The surface this antibody Fv covers is a run of strands and neighbouring loops on a bacterial EndoU nuclease domain-containing protein from Bacillaceae. It is rich in lysine, arginine and threonine, with glutamates and small hydrophobic patches in between. All the structures and binding outcomes here are in silico predictions from a model, with nothing measured at the bench.

Target sequence: MEGNSKEGWKHIVDGHVIGKKGKTLFPKHMGEGEIKNLIMESVEKGGIRTKHPDGTMEYVYNPNKYGISEMITIVSKDGIIRTSYPTKGISVVTKQ

Starting Fv: VH: QITLKESGPTLVKPTQTLTLTCTFSGFLYSISSIQASWIRQPPGKALEWLASINYQDDKFYNPSLKSRLTVTKDTSKNQVVLTMTNMDPVDTATYYCARIFMDAADYWGQGTLVTVSS VL: DIQMTQSPSSLSTSVGDRVTITCRASQDIDDDLAWYQQKPGKAPKLLIYDADRLGSGVASRFSGSGSGTDFTFTISSLQPEDVATYFCQQSEDQAWTFGQGTKLEIK

Numbering runs sequentially along each chain, without an antibody numbering scheme. Binder residues are labelled heavy or light, and residues without either label belong to the target.

At the start, heavy CDR1 lies against target Arg49, and heavy CDR2 covers Thr24, Tyr85, Thr87, Val92 and Thr94. Heavy CDR3 puts a phenylalanine against His52, Glu58 and Ile74, while light-chain aspartates pair with Lys6 and Lys20. Each mutant is built on the current lead and compared with it.

Predicted effect on affinity, heavy Q56H: strongly beneficial. The original CDR2 glutamine rests against Thr24, Thr87 and Val92 and hydrogen-bonds to the Val92 backbone. Histidine stays against Thr24 and Val92 and bonds to Thr94. Next door, heavy Tyr55 gains hydrogen bonds to the Thr24 backbone and, through its own backbone, to Lys88. A compact polar ring plausibly suits this threonine-rich patch because it can pack and hydrogen-bond with less flexibility than glutamine. This mutant becomes the current lead.

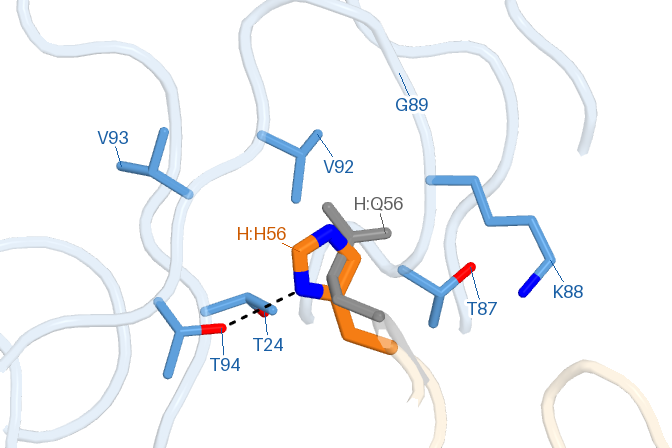
Heavy Q56H with the old side chain in gray, the new one in orange, and target residues including Thr24, Thr87, Val92 and Thr94 in blue. Dashes in these pictures mark polar contacts in a single prediction; the text goes by what most predictions agree on, which may be fewer bonds.

Here heavy I34D + heavy F101N + heavy D103Y + light S56H lowers predicted binding. Heavy Asp34 gains a salt bridge to Arg49 but sits close to the like-charged Glu58. Heavy Asn101 bonds to Glu58 where the phenylalanine covered His52, Glu58 and Ile74. Heavy Tyr103 trades the Lys23 salt bridge for contact with His11 and Lys23, and light His56 extends from Asp54 to His52 and Thr56. The new polar contacts may not repay the lost aromatic packing and charge pair, though no single mutation can be blamed.

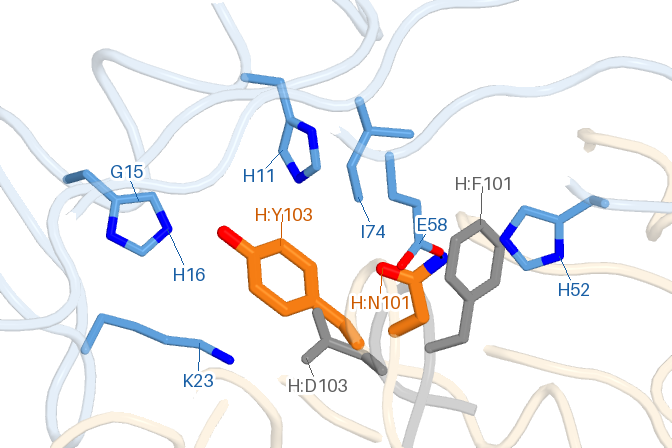
Heavy F101N and heavy D103Y with target His11, Lys23, His52, Glu58 and Ile74.

Bottom line on heavy Y29F + heavy F60I: much poorer predicted binding. In the current lead, heavy Tyr29 lies against Ile48 and Arg49 and bonds to the Ile48 backbone, while heavy Phe60 rests on Gly22. Neither replacement holds a contact, and the Fv shifts, taking heavy Ser33 and heavy Ile34 off Arg49. Losing the hydroxyl, the ring over Gly22, or both could be responsible.

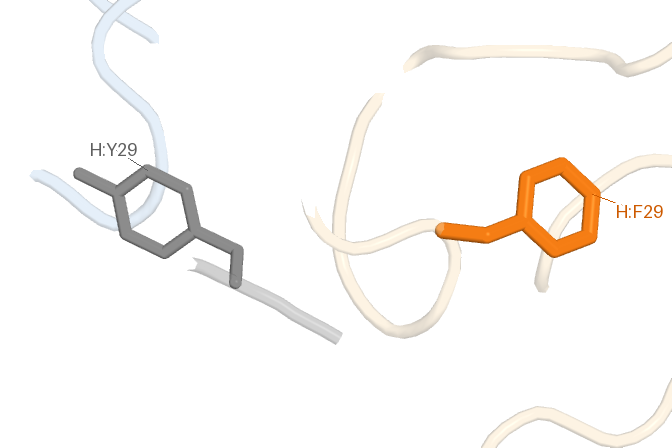
Heavy Y29F, with the old binder laid onto the new pose and no target residue near enough to draw.

If we introduce heavy Y29H, what we expect to see is steady binding. Histidine gives up the Ile48 contacts but stays on Arg49 and reaches Val60. The tyrosine's hydrogen bond therefore looks dispensable, at least when another polar ring lies against the arginine. With no clear gain, the current lead stands.

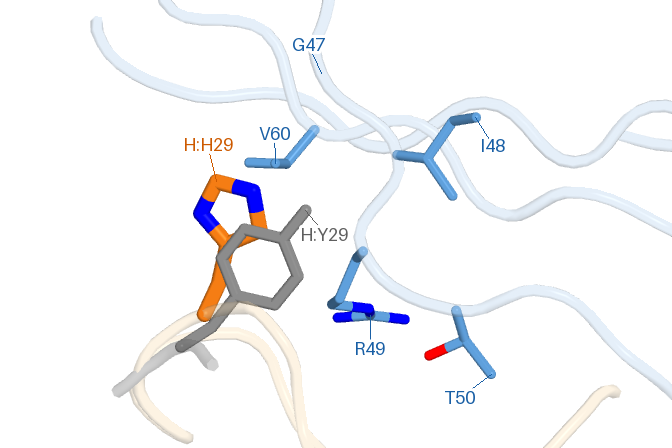
Heavy Y29H beside target Ile48, Arg49 and Val60.

Bearing heavy Y29H + heavy I34V + heavy N54E + heavy A105L, the binder is predicted to bind much less strongly. Heavy His29 now touches only Val60, and the shorter heavy Val34 just grazes Arg49. Heavy Glu54 loses the asparagine's bond to the Gly22 backbone, and neighbouring CDR2 contacts with Thr24 and Lys88 go too. Heavy position 105 has no stable contact either way. Since heavy Y29H is tolerated alone, suspicion falls on the other mutations or the combination.

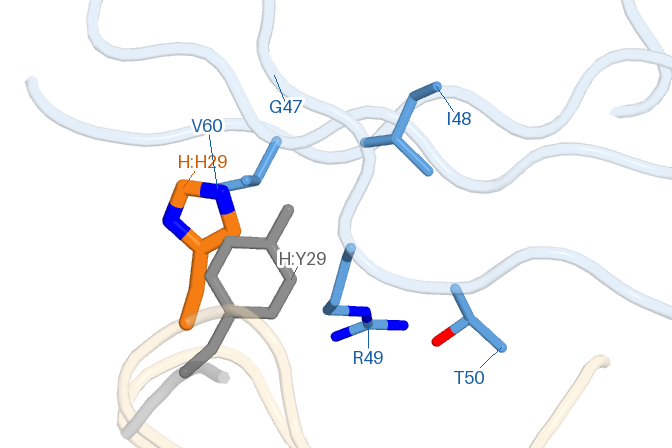
Heavy Y29H in this combination, with target Gly47, Ile48, Arg49, Thr50 and Val60.

If you make heavy Y29M + heavy F60N, predicted binding goes down sharply. The methionine holds neither Ile48 nor Arg49, and the asparagine only brushes Gly22. Again the Fv moves, and heavy Ser33 and heavy Ile34 leave Arg49. Flat rings may help seat these loops, but the pair does not tell us which ring matters more.

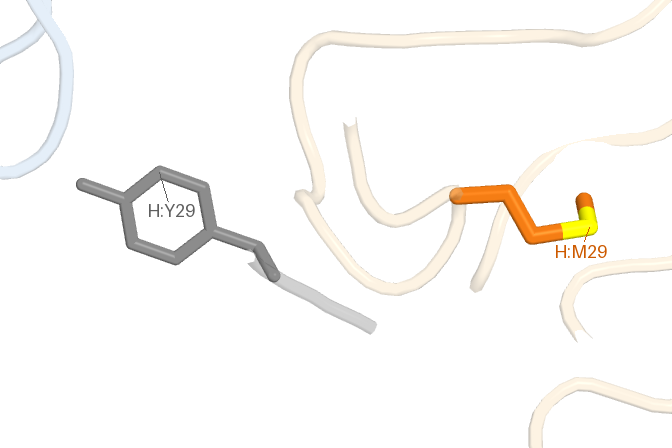
Heavy Y29M, with the old binder overlaid on the new pose and no target residue within drawing range.

Expected effect on affinity, heavy S33D + heavy F101P: strongly detrimental. Heavy Asp33 turns the serine's side-chain hydrogen bond with Arg49 into a salt bridge, but brings negative charge near Glu70. Proline abandons the His52, Glu58 and Ile74 patch and merely skims Tyr85; it may also constrain CDR3 awkwardly. Arg49 has glutamates nearby, so an acid placed against it can meet repulsion as well as attraction.

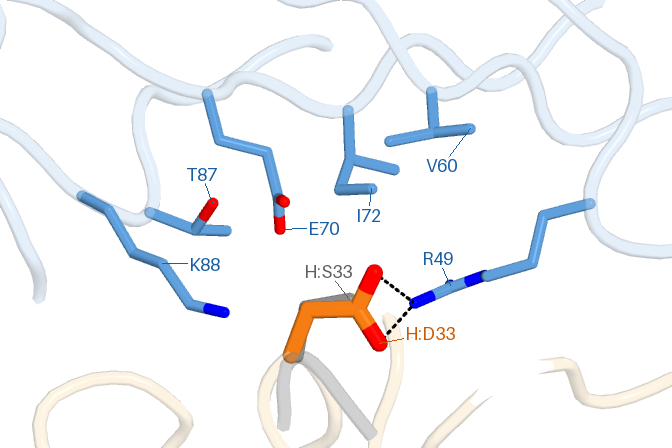
Heavy S33D among target Arg49, Glu70, Ile72 and Thr87.

Here heavy D58K + heavy D103Y + light S56G + light Q94D greatly lowers predicted binding. In the current lead, heavy Asp58 bonds to Thr94, heavy Asp103 pairs with Lys23, light Ser56 bonds to the Asp54 backbone, and light Gln94 grazes Lys21. The mutant cannot be placed reliably on the target, so there are no new contacts to interpret. Disturbing several polar interactions together is a plausible cause.

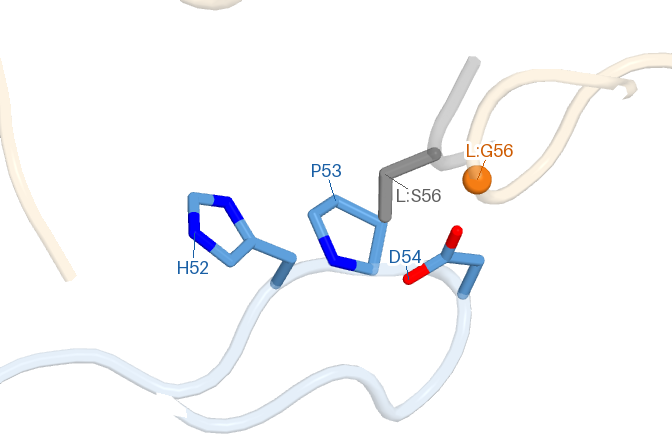
Light S56G near target His52, Pro53 and Asp54.

Bottom line on heavy D58N + heavy A105L: poorer modelled binding. Asparagine keeps the aspartate's packing and hydrogen bond with Thr94, and the leucine, like the alanine, makes no lasting contact. Elsewhere hydrogen bonds rearrange, with heavy His56 exchanging Thr94 for the Thr87 backbone and heavy Tyr55 releasing Lys88. Contacts at the mutated sites do not explain the loss, which may be indirect.

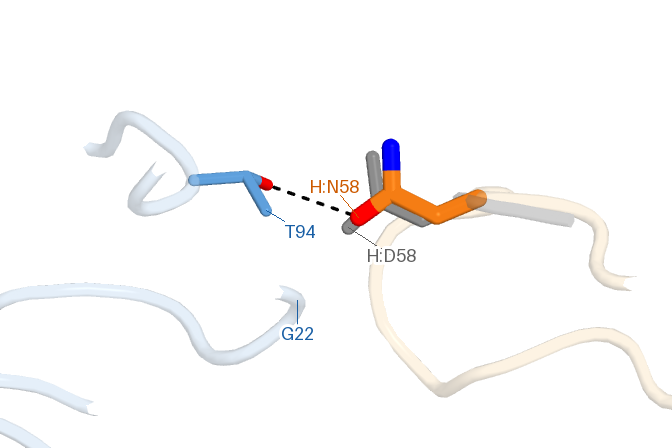
Heavy D58N with target Gly22 and Thr94.

If we introduce heavy Y29L + heavy I34V, what we expect to see is far looser binding. Leucine loses the tyrosine's hold on Ile48 and Arg49, and the valine ends up off Arg49, faintly touching His52. The Fv shifts, breaking the bonds from heavy Ser33 to Arg49. Every nonpolar replacement at heavy position 29 so far accompanies such a shift, which suggests a polar ring is preferred, although each comes with a second mutation.

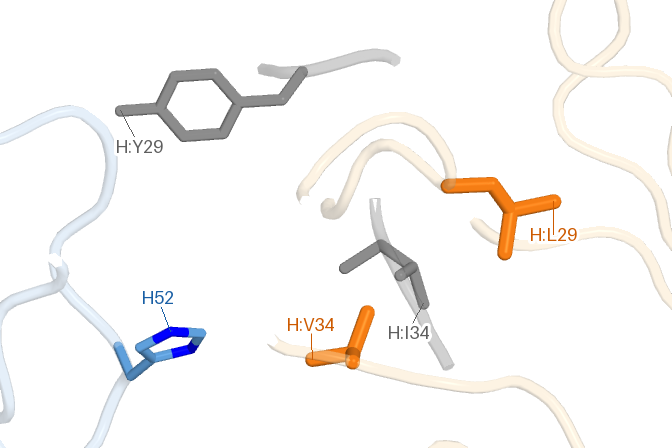
Heavy Y29L and heavy I34V near target His52, with the old binder laid onto the new pose.

Bearing light E92D, the binder is predicted to bind with about unchanged strength. The CDR3 glutamate hardly reaches Lys20, whereas aspartate forms a salt bridge with it. Exposed charge pairs often yield little because both partners must shed water, which may be the case here. The current lead stays as it is.

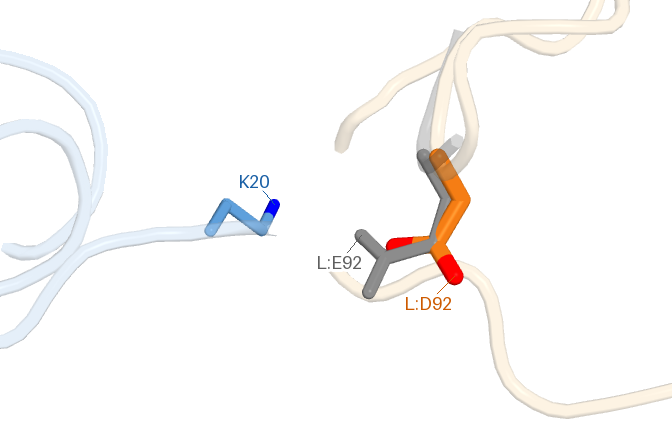
Light E92D beside target Lys20.

If you make heavy S32E + heavy H56L + heavy D103Y + light Y49L, computed binding goes down a long way. Heavy Glu32 leans on Lys88 without the serine's backbone hydrogen bond. Heavy Leu56 touches Thr24, Val92 and Val93 but loses the bond to Thr94. Heavy Tyr103 lies against His11 and Lys23 with no salt bridge, and light Leu49 loses the framework tyrosine's bond to Arg82. Taken together, packing seems a poor substitute for these polar interactions.

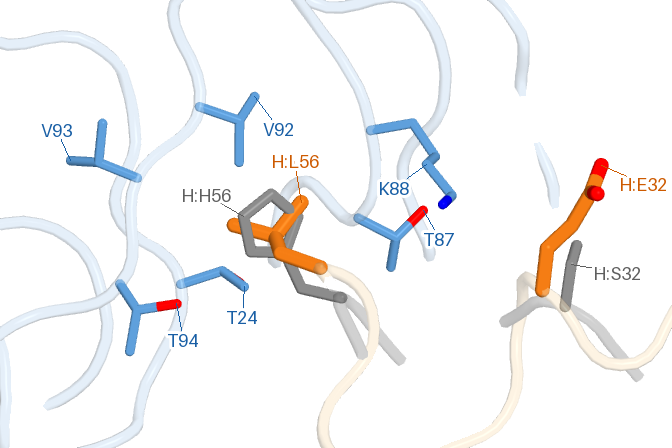
Heavy H56L and heavy S32E with target Thr24, Lys88, Val92, Val93 and Thr94.

Predicted effect on affinity, heavy Y29H + heavy K59N + light R53Y + light E92D: beneficial. Light Arg53 in CDR2 sits near the like-charged Arg82. Tyrosine removes that repulsion, nestles against Lys6, Glu7 and Arg82, and hydrogen-bonds to Glu7. Light Asp31 also gains a bond to Ser5. Heavy His29 keeps Arg49, while heavy Asn59 and light Asp92 have no stable contact in this model.

Heavy Y29H and light E92D are each neutral alone, so light R53Y is the likeliest contributor, though it is never separated from heavy K59N. All four mutations carry forward into the current lead.

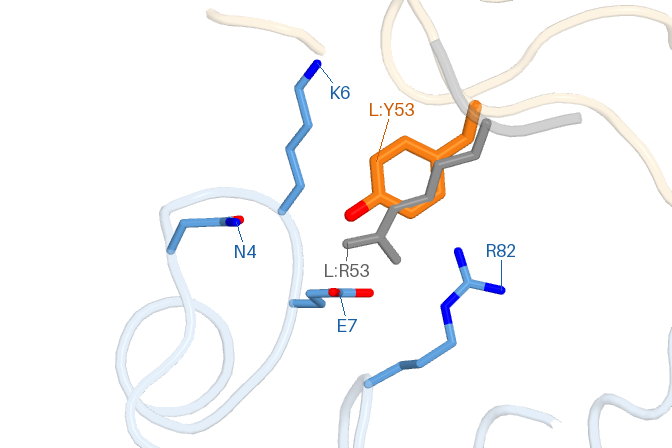
Light R53Y with target Asn4, Lys6, Glu7 and Arg82.

Here heavy Y55R + light D52N lowers predicted binding severely. In the current lead, heavy Tyr55 fits against Thr24, Tyr85 and Thr87 and bonds to the Thr24 backbone, while light Asp52 pairs with Lys6. No dependable pose emerges for the mutant. Removing a well-fitted ring and a charge pair, while making the binder more positive against a lysine-rich surface, probably accounts for this.

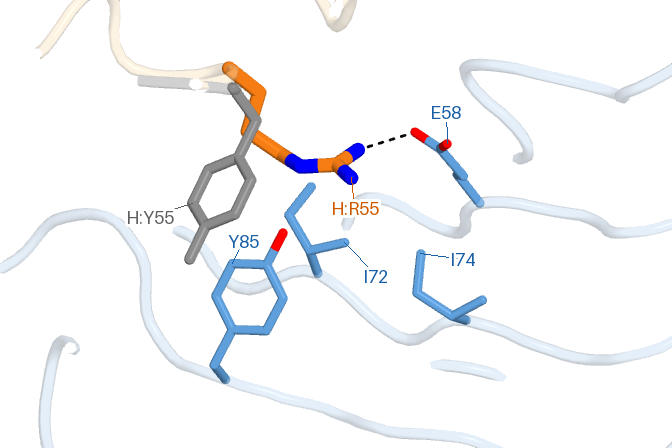
Heavy Y55R with target Glu58, Ile72, Ile74 and Tyr85, the old binder overlaid on the new pose.

Bottom line on heavy D103E: predicted binding essentially unaffected. Glutamate makes the same salt bridge to Lys23 as aspartate, so this CDR3 site seems to accept either length when the charge is kept. The current lead retains aspartate.

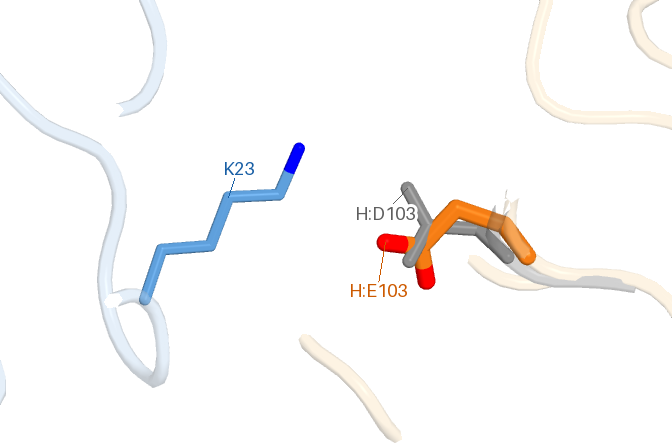
Heavy D103E beside target Lys23.

If we introduce heavy S32E, what we expect to see is looser binding. The serine's backbone hydrogen bond to Lys88 gives way to a salt bridge, but the new carboxylate also lies near Glu70. Heavy Tyr55 loses its bond to Lys88, and heavy His56 loses one it makes to the Val92 backbone in the current lead. Repulsion and disturbance of CDR2 apparently outweigh the new charge pair.

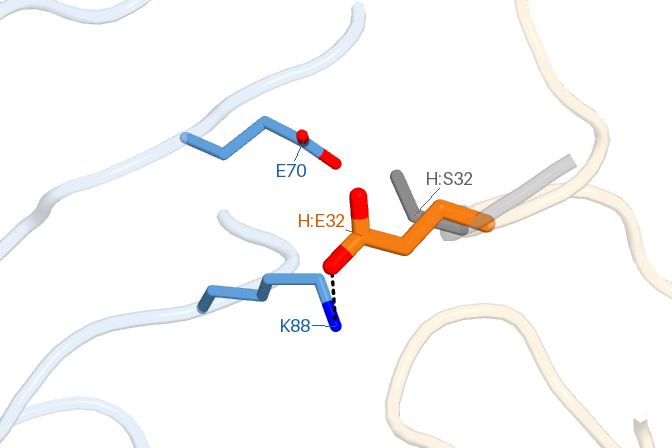
Heavy S32E with target Glu70 and Lys88.

Bearing heavy L28S + heavy N54K + heavy H56Y + heavy A105L, the binder is expected to bind far less strongly. The mutations replace the leucine on Arg49, the asparagine bonded to Gly22, the histidine among Thr24, Val92 and Thr94, and a noncontacting alanine. The modelled placement is too uncertain to read new contacts from. Crowding in CDR2 is possible, but that remains a guess.

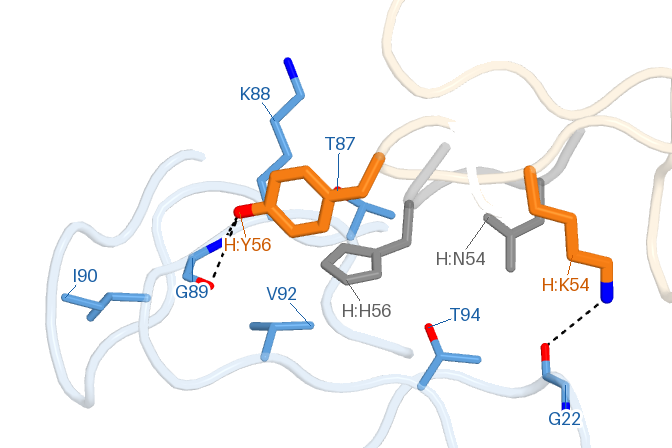
Heavy H56Y and heavy N54K with target Gly22, Thr87, Lys88, Val92 and Thr94.

If you make heavy Q35E + heavy F60Y, predicted binding goes up. Heavy Gln35 only grazes Tyr85, and the glutamate has no stable contact. Heavy Tyr60 brushes Gly22 and Thr94 where phenylalanine rested on Gly22. Light Tyr49 gains packing against Arg82, but several polar contacts disappear, including heavy Asn54 to Gly22. The contacts do not explain this gain, and neither mutation is tested alone. Both are kept.

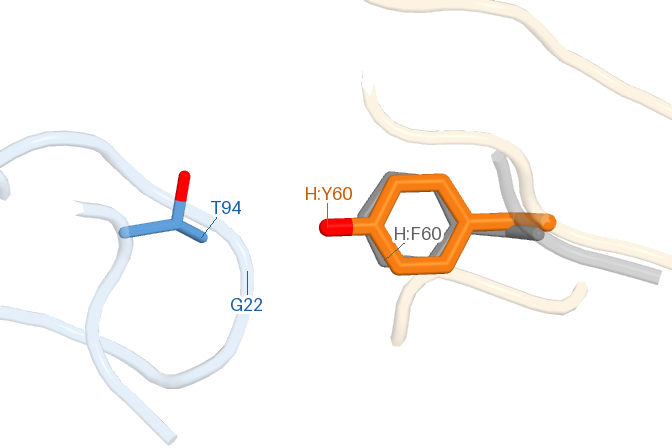
Heavy F60Y with target Gly22 and Thr94.

The best design overall is therefore heavy Y29H + Q35E + Q56H + K59N + F60Y with light R53Y + E92D. It is predicted to bind far better than the starting Fv, and its interface is modelled with confidence.

Final Fv: VH: QITLKESGPTLVKPTQTLTLTCTFSGFLHSISSIEASWIRQPPGKALEWLASINYHDDNYYNPSLKSRLTVTKDTSKNQVVLTMTNMDPVDTATYYCARIFMDAADYWGQGTLVTVSS VL: DIQMTQSPSSLSTSVGDRVTITCRASQDIDDDLAWYQQKPGKAPKLLIYDADYLGSGVASRFSGSGSGTDFTFTISSLQPEDVATYFCQQSDDQAWTFGQGTKLEIK

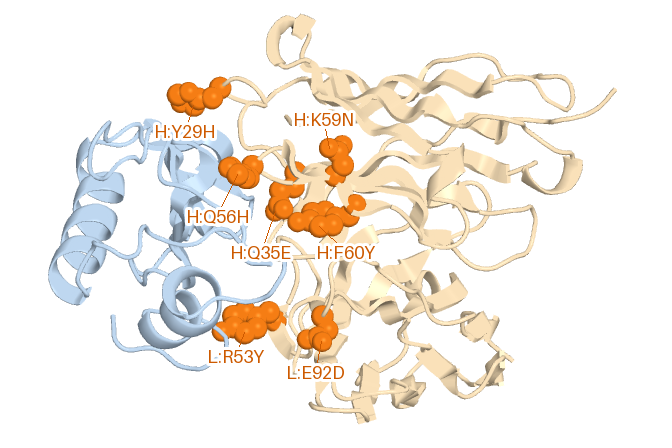
The whole final complex, with the target pale blue, the binder pale orange, and side chains that differ from the start as orange spheres.

Against this target, the predictions favor rings that can both pack and hydrogen-bond. The clearest case is histidine at heavy 56, beside heavy Tyr55, covering the patch around Thr24, Val92 and Thr94. With less direct evidence, they favor tyrosine or histidine at heavy 29 against Arg49, tyrosines at light 49 and 53 near Arg82, and an aromatic ring at heavy 60. They also support keeping heavy Phe101 over His52 and Ile74, and keeping the acids that face target lysines: heavy 103 for Lys23, light 52 for Lys6 and light 32 for Lys20.

The predictions disfavor acids at heavy 32 to 34, where a salt bridge to Lys88 or Arg49 comes with Glu70 or Glu58 close by, though only heavy S32E shows this in isolation. The serines and isoleucine already there are the safer choice. Judging from the combined mutants, also avoid nonpolar replacements at heavy 29, new positive charges in heavy CDR2, and trading established polar contacts for bulk alone.